The target was the large subunit of bacterial methylmalonyl-CoA mutase, represented by this sequence: MQDEKRVRILMAKFGEGYENALVKLALAFRESGFEIIYTETQTPEAIVASAIQEDVDHIGITTLPGARIDDIRRVMQLLDKAGARDIGVTAGGFLSYDDIPKLKEVGIVQFFPMGTTIQELIDWARANIKQTH

The starting binder was a 70-residue helical minibinder: MTEADKKYAKELLPVLKTLGKNAGMDEEDVAHAYAGIMEDVKDYSPEERQKFLSYLQENAKNRQEKLARQ

The site consisted largely of loops and the neighbouring ends of helices. Binder helix 1 lay against target Met114 and Gly115, while the following loop and the start of helix 2 met the target stretch from Gly17 to Lys24. Helices 2 and 3 covered target Phe94 and Tyr97, and helix 3 continued toward target Glu120. All structures and binding changes described here were computed, not measured in the lab.

## Mutant 1: position 40

Binder Asp40, a helix 2 residue that only grazed target Gly66 and Phe94, was changed to Leu. Computed binding went up, and the mutant became the parent sequence. The leucine rested against target Ser96. Removing a charge beside an aromatic ring probably made this part of the binder easier to bury.

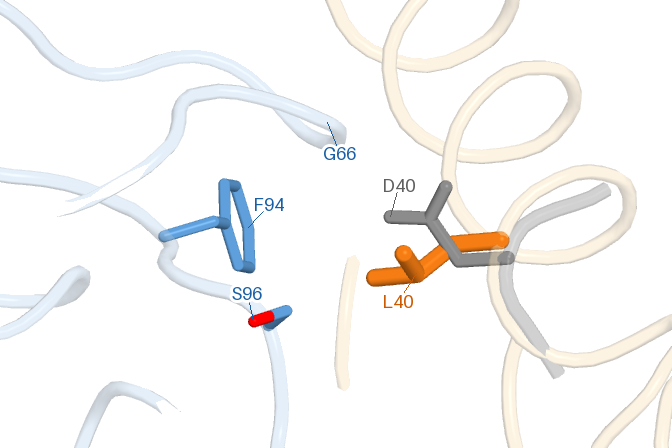
Binder Asp40 to Leu, with the old side chain in gray, the new one in orange, and target Gly66, Phe94 and Ser96 in blue. The close-ups each come from a single predicted structure, whose polar contacts are dashed; some don't hold up in repeat predictions, and the text doesn't count them.

## Mutant 2: positions 16, 28 and 63

The binder changes were Leu16 to Ile, Glu28 to Lys and Arg63 to Phe. Leu16 had leaned on target Phe94, and Glu28 had brushed target Asn20. Arg63 had hydrogen-bonded to the target's Gly115 backbone and formed a salt bridge with its Glu120. Predicted affinity fell sharply, and the parent was kept. Phe63 still touched target Gly115 but could form neither polar bond, and Ile16 drew back from target Phe94. Either loss may have contributed.

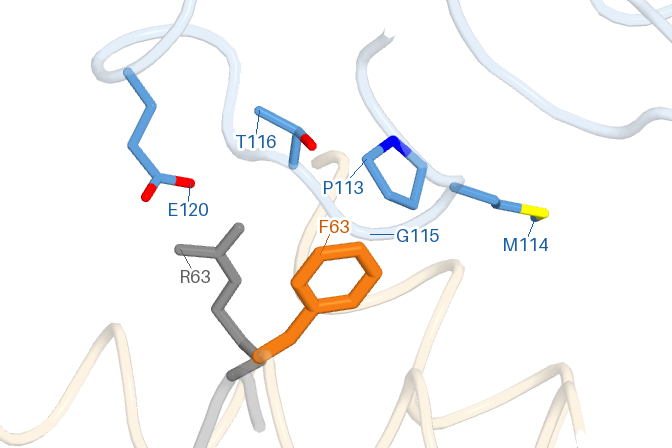
Binder Arg63 to Phe, beside target Pro113, Met114, Gly115, Thr116 and Glu120.

## Mutant 3: positions 26, 29 and 40

This mutant combined Asp26 to Glu, Asp29 to Glu and Leu40 to Tyr. Binder Asp26 had hydrogen-bonded to target Asn20, Asp29 had bonded to the target backbone at Glu19 and Ala21, and Leu40 had touched target Ser96. It was a poorer predicted binder and was dropped. Glu26 traded its hydrogen bond for a salt bridge to target Lys24, Glu29 still bonded to the backbone, and Tyr40 also reached target Pro65 and Leu95. These apparently favourable contacts did not explain the decline.

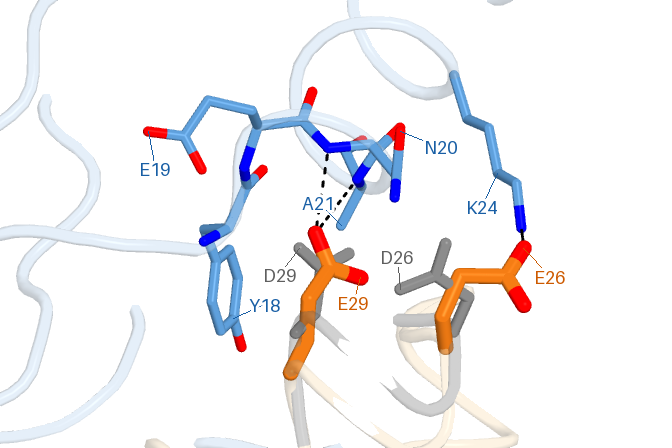
Binder Asp29 to Glu and Asp26 to Glu, with target Tyr18 through Ala21 and Lys24.

## Mutant 4: positions 22 and 63

Binder Asn22 was changed to Leu and Arg63 to Gln. Both had hydrogen-bonded to the backbone of target Gly115, with Asn22 also touching target Thr117 and Arg63 pairing with target Glu120. Predicted binding was stronger, so both changes entered the parent sequence. The new side chains lay against target Gly115 without those polar bonds. Uncharged packing over the glycine may have suited this loop, though neither change was tested alone.

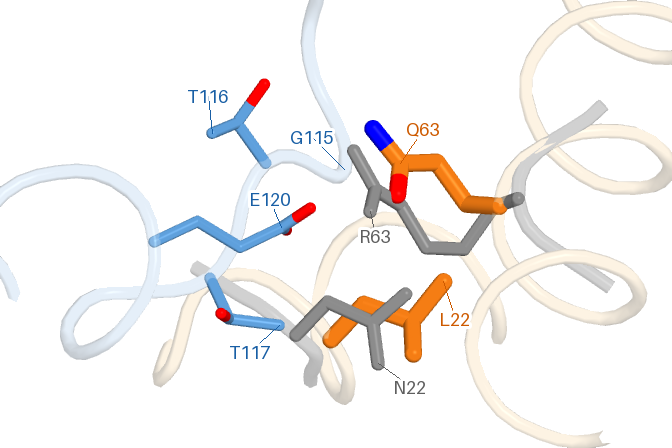
Binder Arg63 to Gln and Asn22 to Leu, around target Gly115, Thr116, Thr117 and Glu120.

## Mutant 5: positions 34 and 52

Next came Tyr34 to Val and Phe52 to Val. Binder Tyr34 had no lasting contact with the target, whereas Phe52, on helix 3, had sat against target Tyr97. Computed binding went down, leaving the parent in place. Val52 and Leu40 now met target Phe94, Leu16 shifted to target Met114, and binder Tyr44 lost its bond to the backbone of target Tyr97. Removing two aromatic rings may also have loosened the binder's own fold.

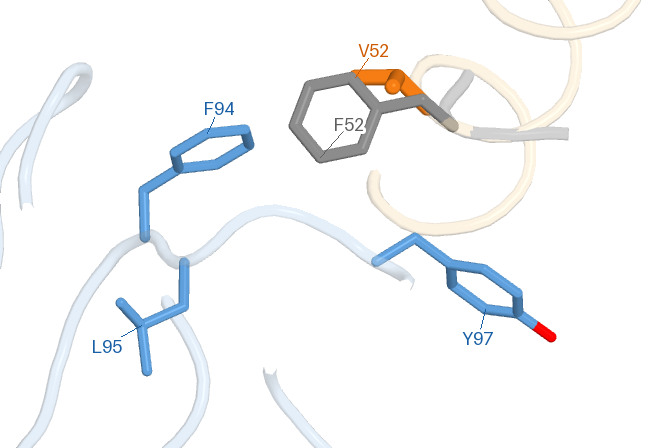
Binder Phe52 to Val, near target Phe94, Leu95 and Tyr97.

## Mutant 6: position 63

Binder Gln63, which rested on target Gly115, was shortened to Asn. Predicted affinity fell, and Gln was retained. Asn63 still touched the glycine, while binder Asp29 gained a bond to the backbone of target Tyr18 and stopped packing against target Asn20. The contacts gave no clear cause, although shorter reach was a possibility.

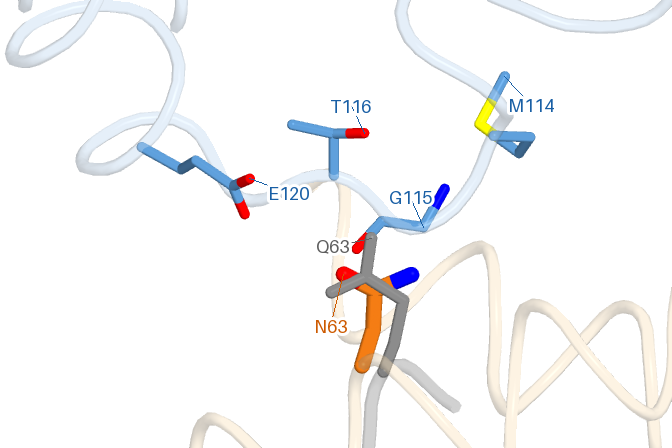
Binder Gln63 to Asn, with target Met114, Gly115, Thr116 and Glu120.

## Mutant 7: positions 23, 33 and 52

Three binder changes were made together: Ala23 to Gly, Ala33 to Met and Phe52 to Val. Ala23 had lightly touched target Ala21 and the Gly115 region, Ala33 had only skimmed target Tyr18, Pro65 and Phe94, and Phe52 had contacted target Tyr97. The combination was predicted to be advantageous and became the parent sequence. Met33 reached target Pro65 and Met114, Val52 and Leu40 settled on target Phe94, and Leu16 moved to target Met114. Methionine plausibly filled a hydrophobic gap. Val52 had also appeared in the poorer mutant 5, so its own effect remained unclear.

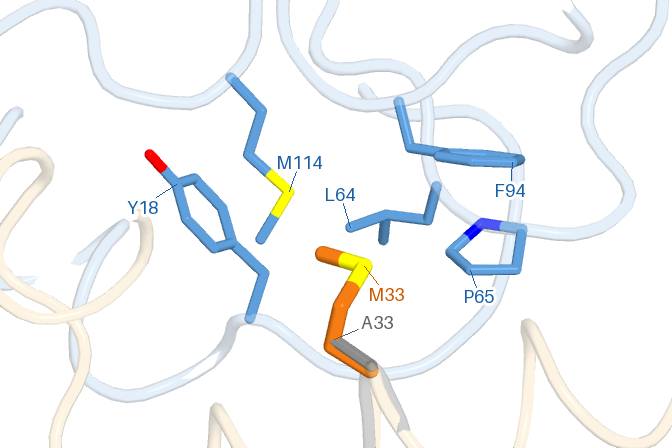
Binder Ala33 to Met, among target Tyr18, Leu64, Pro65, Phe94 and Met114.

## Mutant 8: positions 24 and 52

Gly24 to Trp was paired with Val52 to Ile. Binder Gly24, in the loop, had bonded through its backbone to target Lys24, and Val52 had touched target Phe94. Predicted binding was weaker, and neither change was kept. Ile52 held its contact, and Trp24 spread over target Tyr18, Ala21, Leu25, Ile118 and Leu121. However, the backbone bond disappeared, and binder Leu16, Leu19 and Leu22 each lost a contact at target Met114 or Gly115. The bulky ring may have pushed helix 1 away.

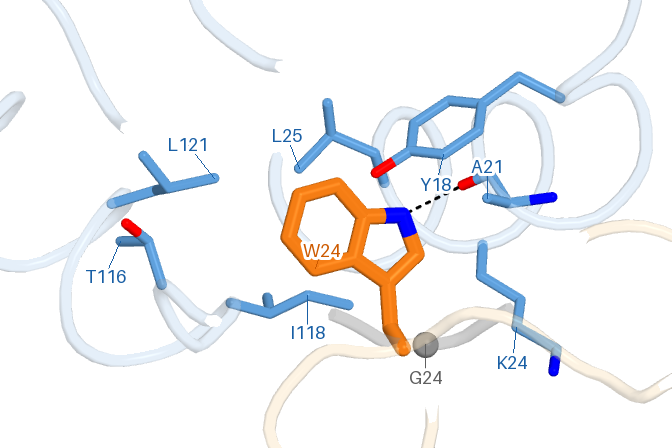
Binder Gly24 to Trp, with target residues including Tyr18, Ala21, Lys24, Leu25, Ile118 and Leu121.

## Mutant 9: positions 19, 22 and 52

The binder received Leu19 to Phe, Leu22 to Ile and Val52 to Ala. Both leucines had covered target Gly115, Leu19 also met target Met114, and Val52 lay on target Phe94. Computed binding went down steeply, so the parent stood. Phe19 and Ile22 kept the same partners, but Ala52 no longer reached target Phe94. Binder Gln63 also lost hydrogen bonds that it made in this parent to target Gly115 and Glu120. A gap at position 52 or crowding at 19 could have been responsible.

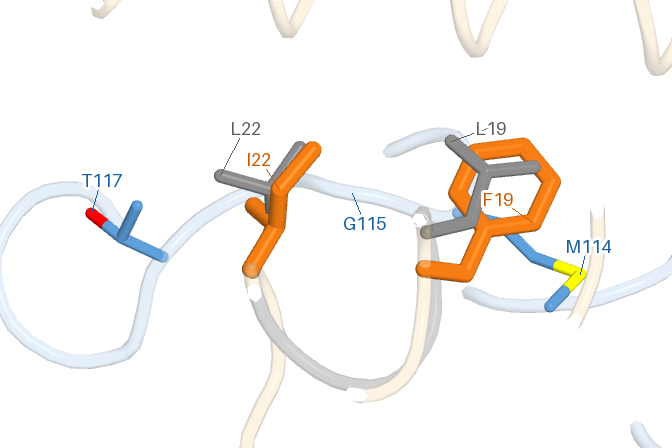
Binder Leu19 to Phe and Leu22 to Ile, beside target Met114, Gly115 and Thr117.

## Mutant 10: positions 19 and 29

Binder Leu19 was changed to Trp and Asp29 to Leu. Leu19 had covered target Met114 and Gly115, while Asp29 had hydrogen-bonded to the target backbone at Glu19, Asn20 and Ala21. The result was a far poorer predicted binder, which was discarded. It could not be placed reliably on the target, so its contacts were unknown. A leucine side chain cannot accept hydrogen bonds from backbone amides at the start of a helix, and tryptophan may have been too large.

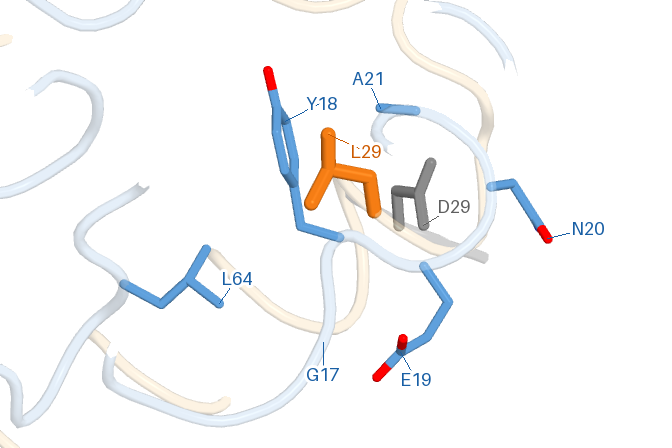
Binder Asp29 to Leu, overlaid on the parent's pose, with target Gly17 through Ala21 and Leu64.

## Mutant 11: position 32

Binder His32, on helix 2 and in only glancing contact with target Gly17, was changed to Ser. The change was predicted to be tolerated, with binding essentially unchanged, and was not carried forward. Serine just brushed target Glu16 and Gly17, suggesting that neither side chain contributed much.

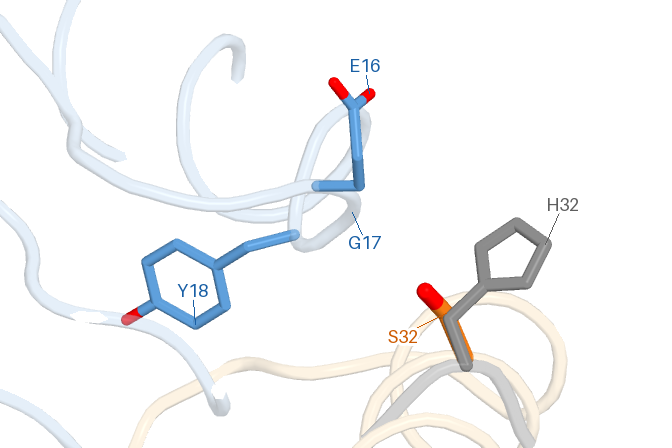
Binder His32 to Ser, near target Glu16, Gly17 and Tyr18.

## Mutant 12: positions 19 and 63

This mutant carried Leu19 to Lys and Gln63 to Ala. Binder Leu19 had lain across target Met114 and Gly115, and Gln63 had bonded to the target's Gly115 backbone and Glu120. Predicted affinity fell a long way, and the parent was retained. No dependable arrangement of the complex emerged. Placing a charge against methionine and removing the glutamine's bonds were both plausible causes.

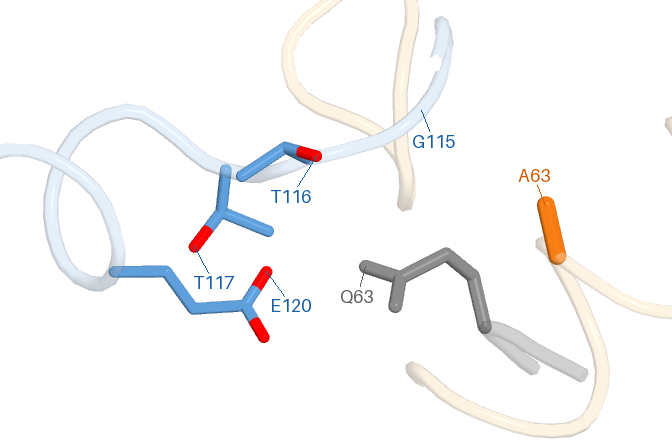
Binder Gln63 to Ala, superimposed on the parent's pose, with target Gly115, Thr116, Thr117 and Glu120.

## Mutant 13: positions 14 and 59

Pro14 to Ala was combined with Asn59 to Val. Binder Pro14 had made no consistent target contact, and Asn59 had only grazed target Pro113 and Met114. Predicted affinity rose, and this mutant became the parent sequence. Val59 fitted against target Pro113, while Ala14 stayed out of the interface. The gain may have come from the new nonpolar contact, from a steadier helix 1 without proline, or from both.

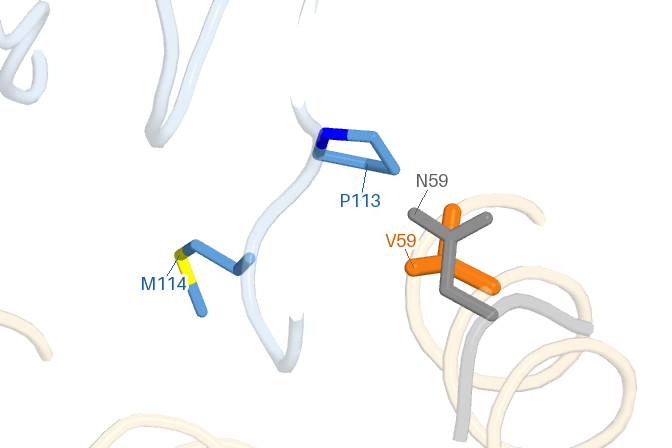
Binder Asn59 to Val, beside target Pro113 and Met114.

## Mutant 14: positions 22, 26 and 29

The changes were Leu22 to His, Asp26 to Leu and Asp29 to Asn. Binder Leu22 had touched target Gly115, Asp26 had bonded to target Asn20, and Asp29 had held the target backbone from Glu19 to Ala21. Together they were predicted to be severely damaging, and none was kept. His22 left the glycine, Leu26 moved to target Met114, and Asn29 retained only packing against target Tyr18. Binder Gly24 also lost its bond to target Lys24. Loss of this polar network was a likely cause.

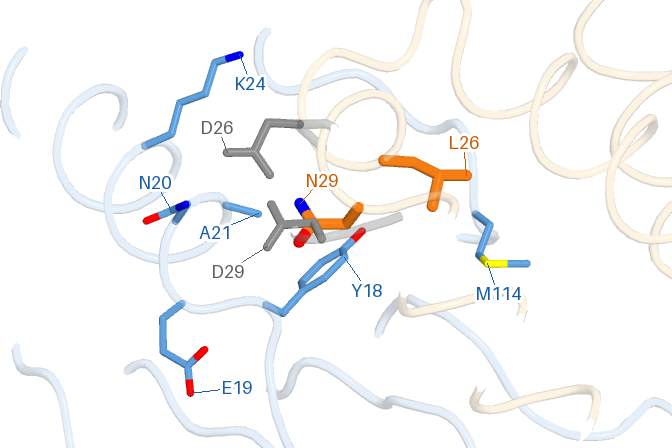
Binder Asp29 to Asn and Asp26 to Leu, with target Tyr18 through Ala21, Lys24 and Met114.

## Mutant 15: positions 51 and 59

On binder helix 3, Lys51 was changed to His and Val59 to Trp. They had contacted target Tyr97 and Pro113, respectively. Computed binding went down, and the parent stayed. Both contacts survived, and Trp59 added a bond to the backbone of target Met114, but binder Glu48 and Val52 lost their hold on target Tyr97. The larger ring may have displaced the helix.

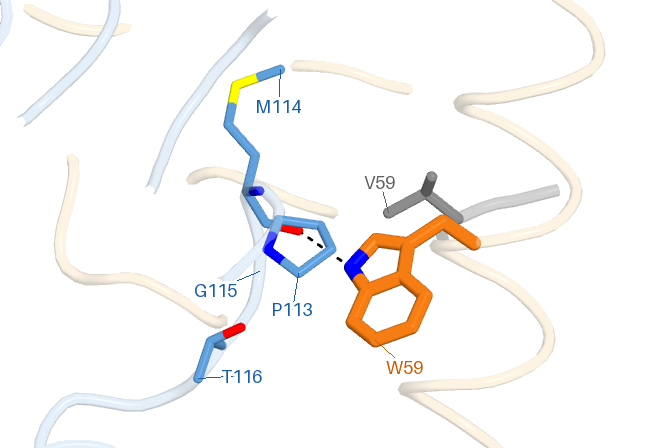
Binder Val59 to Trp, alongside target Pro113 through Thr116.

## Mutant 16: positions 23, 51 and 63

This mutant joined Gly23 to Thr, Lys51 to Met and Gln63 to His. Binder Gly23 had skimmed target Tyr18 and the Gly115 region, Lys51 had lain on target Tyr97, and Gln63 had bonded to target Gly115 and Glu120. Predicted binding was much weaker, so the changes were dropped. Met51 kept its contact, and His63 kept the glycine bond but lost target Glu120. Thr23 pressed on target Gly115, while binder Glu28 and Asp29 lost bonds to target Asn20. Added bulk at position 23 may have shifted the neighbouring loop.

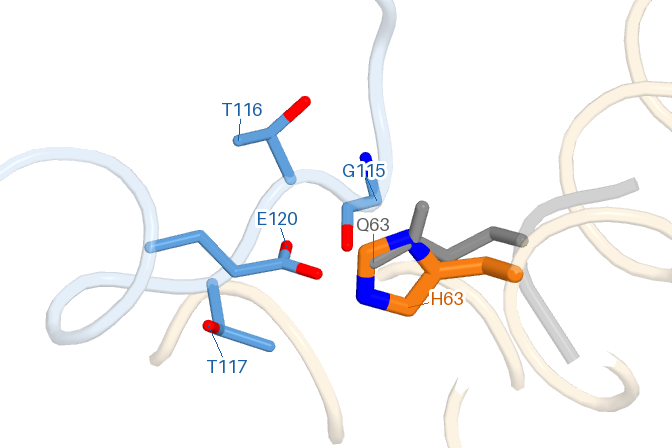
Binder Gln63 to His, near target Gly115, Thr116, Thr117 and Glu120.

## The final design and the target's preferences

Mutant 13 was the best design and a far better predicted binder than the start: MTEADKKYAKELLAVLKTLGKLGGMDEEDVAHMYAGIMELVKDYSPEERQKVLSYLQEVAKNQQEKLARQ

Its interface was confidently modelled, and it carried Pro14 to Ala, Asn22 to Leu, Ala23 to Gly, Ala33 to Met, Asp40 to Leu, Phe52 to Val, Asn59 to Val and Arg63 to Gln. Of these, only Asp40 to Leu was tested alone.

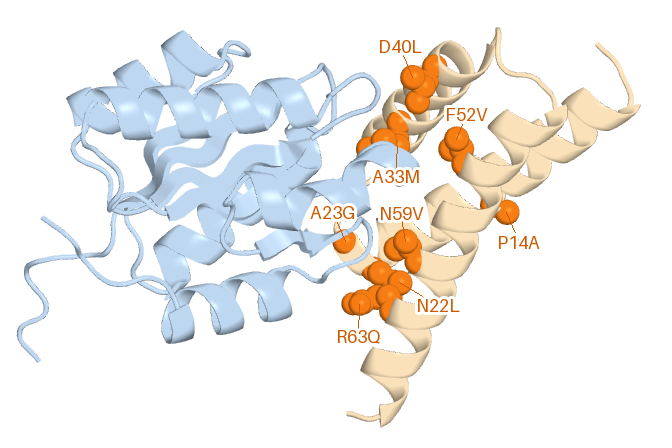
The final complex, with the target in pale blue, the binder in pale orange, and side chains that differ from the start as orange spheres.

The predictions favoured a polar anchor at target Glu19 through Lys24, supplied by binder Asp29, Asp26 and the Gly24 backbone. Elsewhere they mostly favoured medium-sized nonpolar side chains: Leu16, Leu19 and Leu22 over target Met114 and Gly115, Met33 among target Tyr18, Pro65 and Met114, and Val59 on target Pro113. Binder Ile37, Leu40, Val52 and Leu56 surrounded target Phe94, while Glu48, Lys51 and Tyr55 held target Tyr97. At binder position 63, Gln was preferred to Asn and linked target Gly115 to Glu120, which also paired with binder Lys66.

The predictions disfavoured mutants that replaced the anchoring aspartates, enlarged binder glycines 23 or 24, put an aromatic or charged residue at 19, shrank 52 to Ala, or placed rings at 59 or 63. Each of these came with other changes, so the individual warnings are inferences. Extra contacts from a larger side chain often came with losses elsewhere and weaker predicted binding.